Antibody substitutions against a Rhizobiaceae BON domain-containing protein

How does an antibody hold a surface where acids, bases and hydrophobic side chains lie side by side? Covering a hydrophobic group is usually favorable, but covering the charge next to it strips away water, and something has to repay that cost. This is the problem posed by our target, a BON domain-containing protein from Rhizobiaceae, at a site that spans helices, strands and loops.

Here is the target: MLFPVLSNGVLTPDLGSTEATIACVLAYTYGLEECRIDVSVRDDHVLLSGTAPSCEAIEMAIGIAADLSPRRVVSDIEIVAPTAA

And here is the starting antibody Fv: VH: QVQLVQSGAEVKKPGASVKVSCKASGYISKYVEIHWVRQAPGQGLEWMGYIEFYRNITNYHQNFKDRVTMTRDTSISTAYMELSRLRSDDTAVYYCARIDQALGSGLKMDPWGQGTTVTVSS VL: DIVMSQSPSSLSASVGDRVTITCKSSQSITDSKTGINYLAWYQQKPGKSPKLLIYWASRLQSGVPDRFSGSGSGTDFTLTISSLQPEDFATYYCQQYYGGDTFGQGTKLEIK

Modelled complex:
Amino acid sequence: MLFPVLSNGVLTPDLGSTEATIACVLAYTYGLEECRIDVSVRDDHVLLSGTAPSCEAIEMAIGIAADLSPRRVVSDIEIVAPTAA
Amino acid sequence: QVQLVQSGAEVKKPGASVKVSCKASGYISKYVEIHWVRQAPGQGLEWMGYIEFYRNITNYHQNFKDRVTMTRDTSISTAYMELSRLRSDDTAVYYCARIDQALGSGLKMDPWGQGTTVTVSS
Amino acid sequence: DIVMSQSPSSLSASVGDRVTITCKSSQSITDSKTGINYLAWYQQKPGKSPKLLIYWASRLQSGVPDRFSGSGSGTDFTLTISSLQPEDFATYYCQQYYGGDTFGQGTKLEIK
């Protein structure tokens, strides 16, 4: 279960630990399967960058980052139609 | 298309407070930041702070931290900036501006409100 | 605060001229991992609200003419107008958004 792995040790103030936690949750969240979102955590913000299929997906990604970090969430996520499959 | 409509001009005495409103006409997401920027006559743009609608979190510039309060009412899509203990050098046009992180647009301020002139005279 | 210094403070130019405005930050506003530059450029005409021209240092906002371009990284950034038009006479501001949000003092572009 991904979410139990997000224990206190994963939520420490270590920038790398927070970055990995957010990336992991984004990777395994329903509704975000078609996103390609990179996570960069800095002292005063979290940068989410990459692509998503819709504004709704971007909103969900922002919400997840905001729930997992007190930092400002900055979005550079481009809306790109899913590749035909 | 979203427009930001601000409250009307204010004339105040030193020591008073002013509260400026900024209403979004049209749909805005809950991940909107409303930024406040002022411009004194003949001067440049001065960033004052923002309020984050999703978490109701504020971030104030150091120069205003002890005098400014930014609030919002999500039910009417409206943000407020209140500046207390007014001085004559607070005379300026006060703008609100939107940053919508859900648009994937980074930290660009667009649109801006029309501005609210606040005059502080003794 | 990250201080943003623009130069020149004012500039006179003729229609058709190439104009360059510079903005220098007191510390790097480039993300070391991604190379992203946390800088925007705004245009403001008298009595009007500022209008966004460029974000992420080099990306042109929708509806802005392609005669406007932005470049730079680290601490040194430029806005270029390749062929000045009558409607381009305005004041231009840079803004950093790497740590806090601060504006440059502005560059007034006047008709010669």

Every structure and outcome we discuss comes from computing and assessing models of the interface, and none is measured. Antibody residues carry H: for the heavy chain or L: for the light chain, and are numbered sequentially along each. Residues without a prefix belong to the target, so H45 and L47 are a target histidine and leucine. We compare each step with the baseline, the best design so far, and carry a substitution forward only when the design improves.

Step 1. We begin in CDR-H1 with H:Y31R, which is predicted to diminish binding. The tyrosine lies against E59, I62 and G63 on a target helix, whereas arginine keeps only I62 and forms no salt bridge with E59. In CDR-H3, H:Q101 shifts its contacts and H:A102 loses E59. A broad ring seems to suit this helical surface better than a flexible, charged chain.

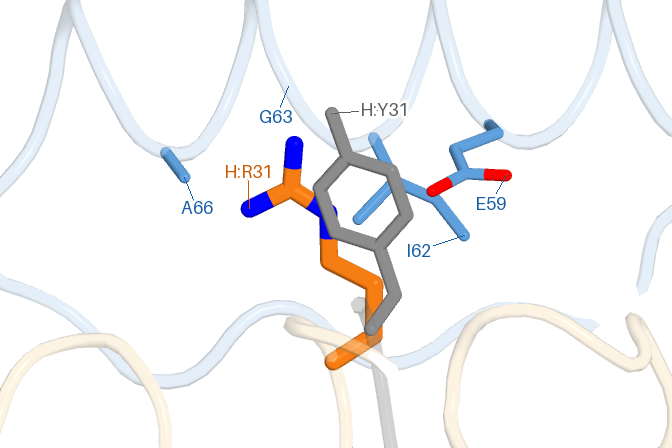
H:Y31R is shown with the old side chain in gray, the new one in orange, and target residues E59, I62, G63 and A66 in blue. Dashes in these pictures mark polar contacts in a single prediction; the text follows the consensus of the predictions, so the two can differ.

Step 2. With L:G99S in CDR-L3, the design scores level with the baseline. Glycine only grazes D44, in a target loop, and serine gives that acid a hydrogen bond. Elsewhere, however, L:W56 loses its hydrogen bond to D76, so gain and loss may cancel.

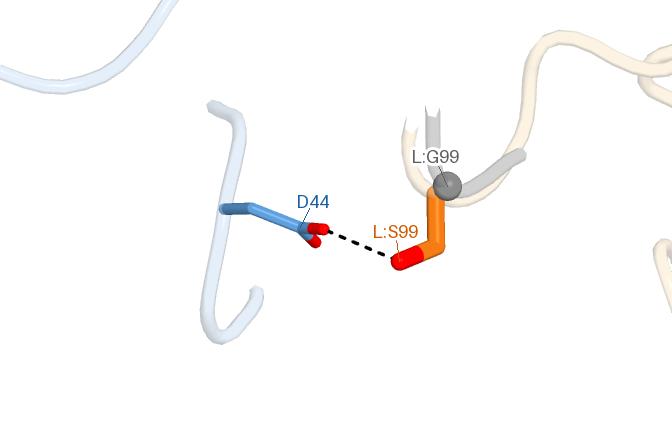
L:G99S is shown beside target residue D44.

Step 3. L:D101Q, also in CDR-L3, leaves predicted binding about the same. Aspartate forms a salt bridge with the target loop residue R72, which glutamine hardly reaches. Why is that tolerated? Perhaps because R72 has another acidic partner in H:E33, while H:Q101 gains a hydrogen bond to the V73 backbone.

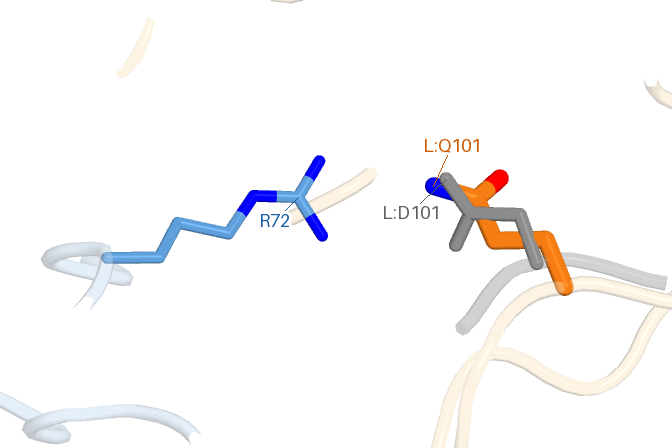
L:D101Q is shown with target residue R72.

Step 4. Next door, L:G100K makes no appreciable difference to the modelled interface. Lysine, like the glycine before it, has only marginal contact with D44. Putting a positive charge in the neighborhood of an acid does not ensure that they pair.

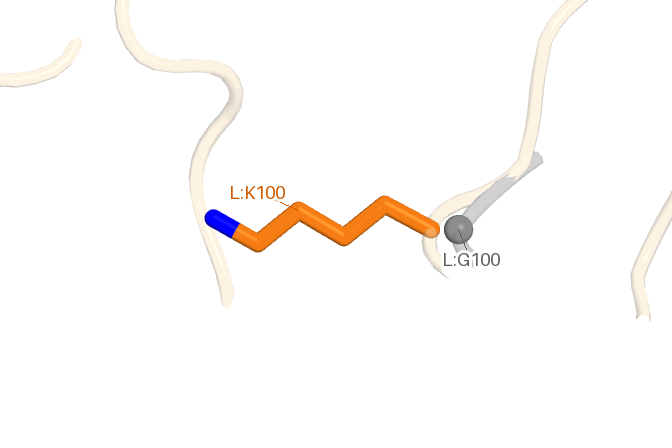
L:G100K is shown with no target residue close enough to be drawn.

Step 5. In CDR-L1, the pair L:I36F+L:Y38N scores about even with the baseline. Isoleucine only brushes L47 and D76, while the larger phenylalanine rests on the strand residues S49 and D76. Meanwhile, asparagine gives up the tyrosine's packing and hydrogen bond with H45. One substitution may offset the other, but we cannot separate them here.

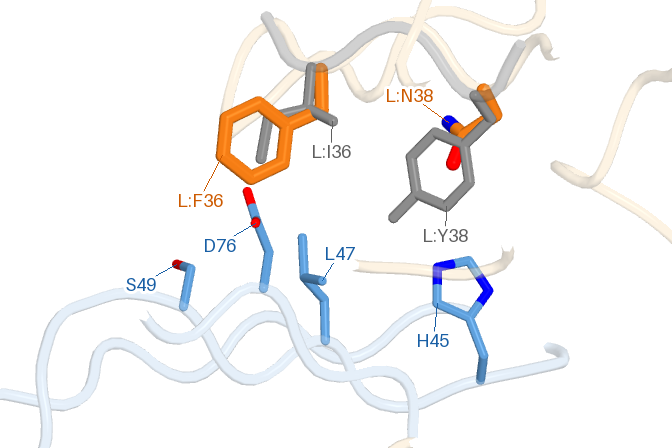
L:I36F+L:Y38N is shown among target residues H45, L47, S49 and D76.

Step 6. Predicted binding also holds steady with H:Y50R+H:S105I. In CDR-H2, arginine lies against R72 as tyrosine does, but brings like charges together. In CDR-H3, isoleucine trades serine's faint contact with S75 for packing on D76 and E78. The added packing could be balancing the repulsion.

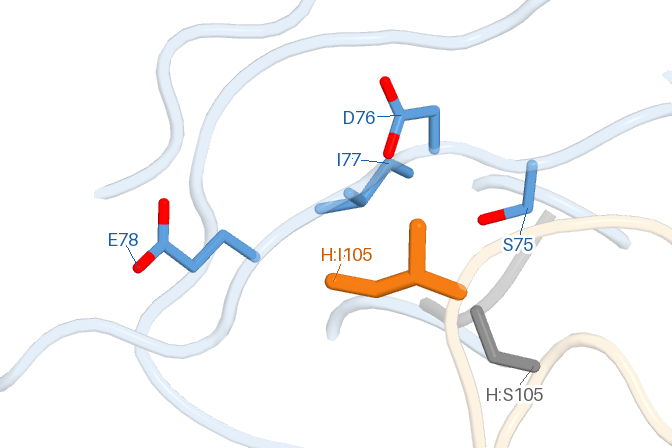
H:S105I is shown with target residues S75, D76, I77 and E78.

Step 7. We return to CDR-L3 with L:D101W, and the modelled interface deteriorates. Tryptophan leans on R72 in place of the salt bridge. Remember that glutamine loses the same bridge at no evident cost, so the missing charge is not a sufficient explanation. More likely, the bulky ring is hard to accommodate here.

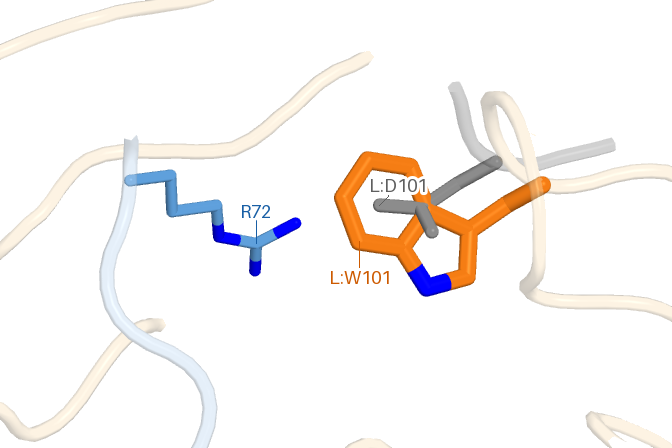
L:D101W is shown beside target residue R72.

Step 8. L:I36K, in CDR-L1, is predicted to boost binding. Where isoleucine scarcely meets L47 and D76, lysine packs against both and forms a salt bridge with D76, although L:W56 loses its hydrogen bond to that acid. Lysine appears to match this mixed patch, offering a hydrocarbon stem to the leucine and a charged tip to the aspartate. This design becomes the baseline.

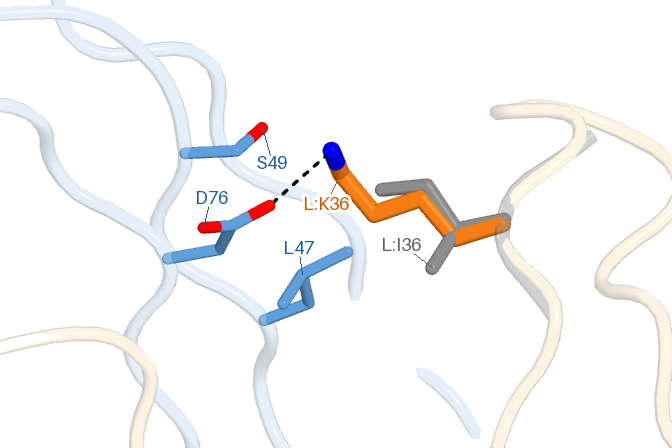
L:I36K is shown with target residues L47, S49 and D76.

Step 9. Adding L:Y38F in the same loop, we find that the modelled interface improves. Removing the hydroxyl costs a hydrogen bond to H45, but the ring stays against H45 and now meets L47 and V74 too. Nearby, L:D31 gains hydrogen bonds to S40 and H45 and packs against L47. Plausibly, the ring settles onto the hydrophobic strand surface while aspartate takes over the polar role. We carry L:Y38F forward with L:I36K.

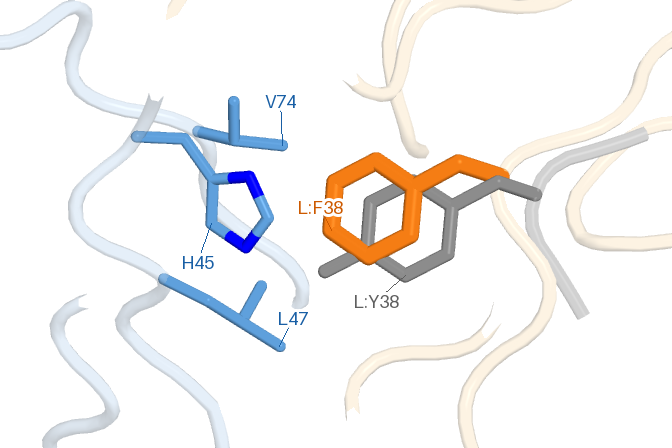
L:Y38F is shown with target residues H45, L47 and V74.

Step 10. On this new baseline, L:G99S again leaves predicted binding essentially unchanged. Serine both hydrogen-bonds to D44 and packs against it, much more than glycine offers. Yet CDR-L1 gives up contacts with H45, E19 and L47, which may absorb the local gain. Glycine stays in the baseline.

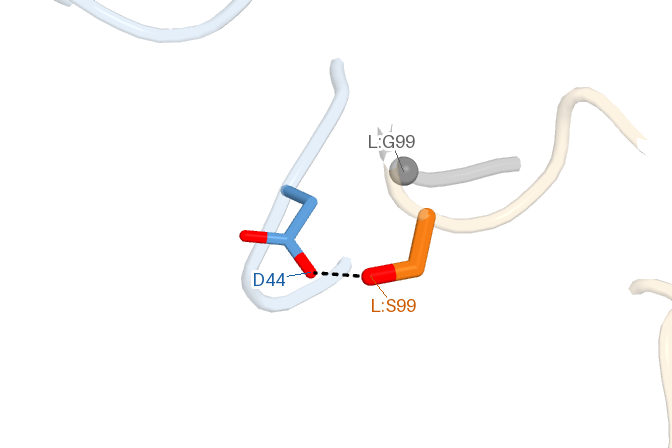
L:G99S is shown next to target residue D44.

Step 11. In CDR-H3, H:S105L+H:L107I scores on a par with the baseline. The new leucine is no more engaged with S75 than serine is. The isoleucine only skims V74, where the original leucine rests on both R72 and V74. The extra hydrocarbon finds no partner, and the lost packing seems to matter little in this pairing.

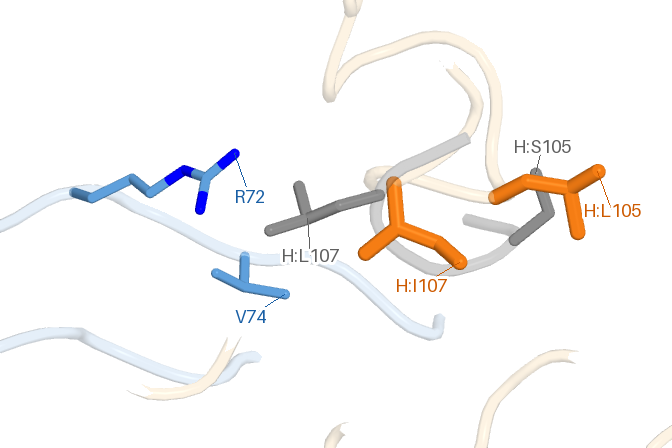
H:S105L+H:L107I is shown with target residues R72 and V74.

Step 12. Staying in that loop, H:A102L has little effect on predicted binding. Leucine keeps alanine's contact with E59 and extends along the helix to I58, while L:D31 loses its hydrogen bond to H45. There is apparently room for a larger side chain, but no clear reward for filling it.

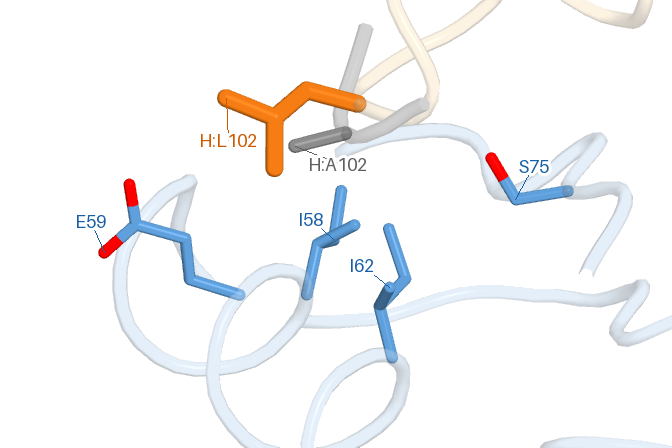
H:A102L is shown among target residues I58, E59, I62 and S75.

Step 13. The modelled interface is much the same after H:S29N in CDR-H1. Both serine and asparagine sit at the very edge of contact with E59. Exchanging small polar residues at the rim probably gives the target little to respond to.

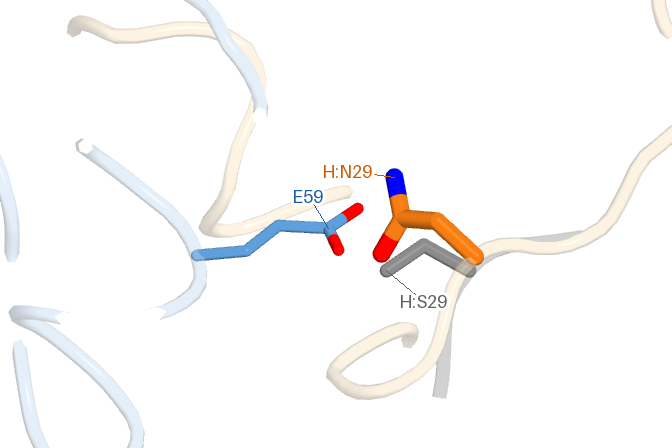
H:S29N is shown near target residue E59.

Step 14. Now take L:D31G in CDR-L1, which is predicted to diminish binding sharply. Aspartate forms a salt bridge with R42, hydrogen-bonds to S40 and H45, and lies against L47. Glycine holds none of these, and L:F38 also loses L47 and V74. We can infer that the aspartate both satisfies a polar cluster and helps position the loop, which glycine's flexibility may further unsettle.

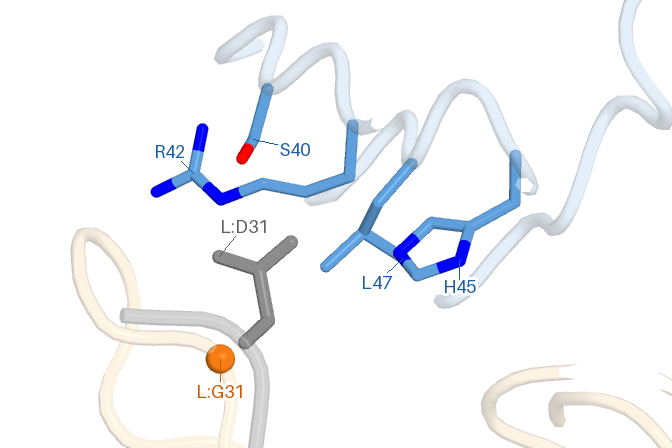
L:D31G is shown with target residues S40, R42, H45 and L47.

Step 15. The combination L:D31R+L:W56Y scores far below the baseline. Arginine retains only the contact with L47, losing the aspartate's links to S40, R42 and H45. In CDR-L2, tyrosine reaches just D76, where tryptophan also covers L47 and V74. New salt bridges from L:K36 and L:R59 to E78 do not rescue the design. The result fits a need for the aspartate, as in the previous step, though the smaller ring may share the blame.

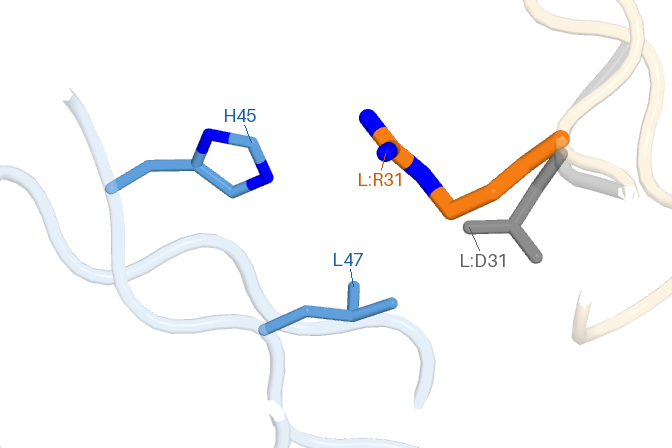
L:D31R is shown with target residues H45 and L47, with the old binder laid onto the new pose.

Step 16. Over in CDR-H2, H:Y54K leaves predicted binding roughly where it is. Tyrosine lies against A66 and D67 on the helix and hydrogen-bonds to D67, while lysine makes no lasting contact. Either those interactions contribute little, or a new hydrogen bond from the H:G104 backbone to S75 helps compensate.

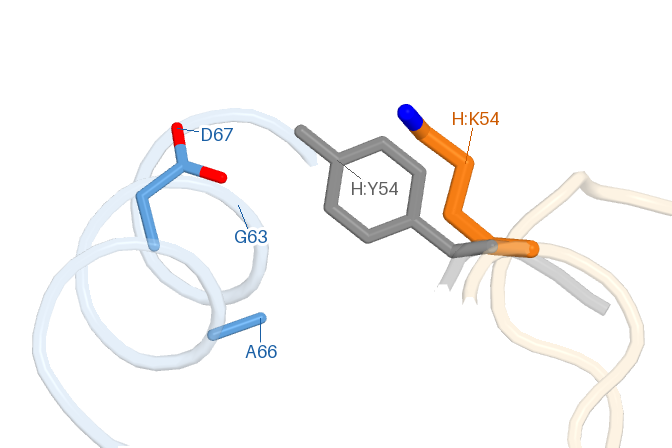
H:Y54K is shown with target residues G63, A66 and D67.

Step 17. Its neighbor H:R55Y scores about the same as the baseline too. Arginine hydrogen-bonds to the backbone of A66, S69 and R71, and tyrosine bonds to D67 instead. Elsewhere, the heavy chain gains packing on S75 and D76 but loses contact with I62 and hydrogen bonds to R72 and S75. The contacts do not readily explain why so much rearrangement costs so little.

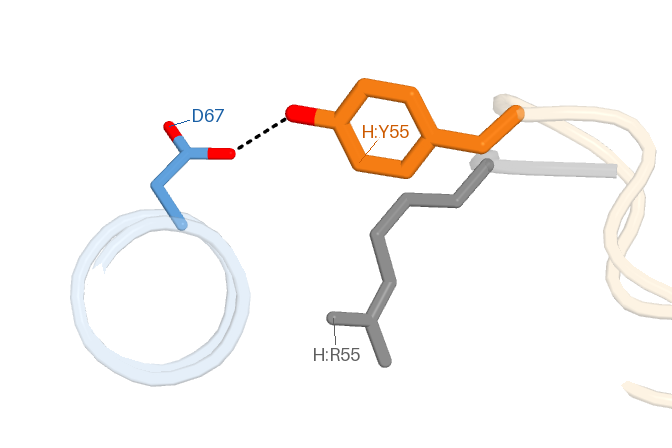
H:R55Y is shown with target residue D67, with the old binder laid onto the new pose.

Step 18. With L:Y97L+L:G99S in CDR-L3, the design scores above the baseline. Tyrosine hardly meets R72, whereas the leucine hydrogen-bonds to it through its own backbone, and H:H35 and H:L107 let go of that arginine. Serine again engages D44 where glycine only grazes it, and H:Q101 gains contacts with V73 and S75. Since L:G99S alone is neutral on this baseline in step 10, the gain appears to need L:Y97L, by itself or with the serine. The smaller side chain may let the loop sit closer. We keep both substitutions.

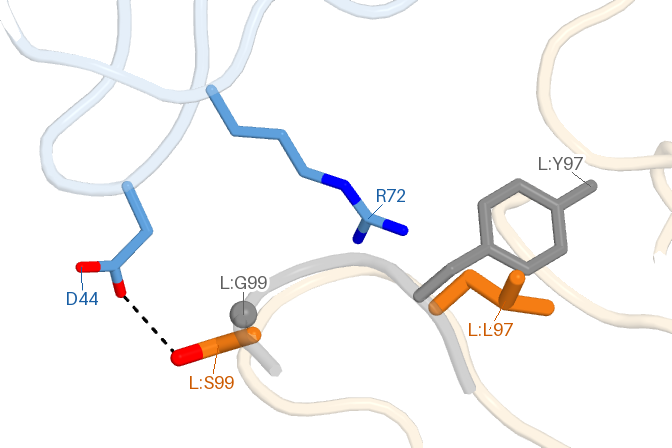
L:Y97L+L:G99S is shown with target residues D44 and R72.

The best design overall therefore carries L:I36K+L:Y38F+L:Y97L+L:G99S. It scores far above the starting antibody, and its interface is predicted with confidence.

Here is its sequence: VH: QVQLVQSGAEVKKPGASVKVSCKASGYISKYVEIHWVRQAPGQGLEWMGYIEFYRNITNYHQNFKDRVTMTRDTSISTAYMELSRLRSDDTAVYYCARIDQALGSGLKMDPWGQGTTVTVSS VL: DIVMSQSPSSLSASVGDRVTITCKSSQSITDSKTGKNFLAWYQQKPGKSPKLLIYWASRLQSGVPDRFSGSGSGTDFTLTISSLQPEDFATYYCQQLYSGDTFGQGTKLEIK

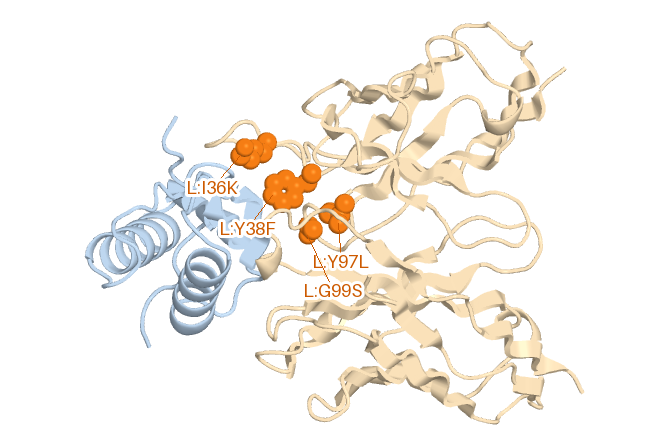
The whole final complex is shown with the target in pale blue, the binder in pale orange, and the side chains that differ from the start as orange spheres.

So what does this target want from a binder? Above all, the predictions favor a CDR-L1 that matches the mixed chemistry of the strands. That means a short acid at L:31 for S40, R42 and H45, a lysine at L:36 to span L47 and D76, and a nonpolar ring at L:38 over H45, L47 and V74. Beside them, L:W56 covers the same hydrophobic patch and L:R59 pairs with D76, though neither is varied alone.

At the target's loops, the predictions favor leucine at L:97 together with serine at L:99, facing R72 and D44. On the helix they prefer tyrosine to arginine at H:31. CDR-H3 supplies backbone hydrogen bonds to S75 and I77, and the larger hydrophobic side chains tried in that loop bring no clear benefit.

The models argue against removing or reversing the charge at L:31, and against tryptophan at L:101. They also caution us against trusting a new contact in isolation: on this surface, a local gain often comes with a loss elsewhere, so we have to judge each substitution across the whole interface.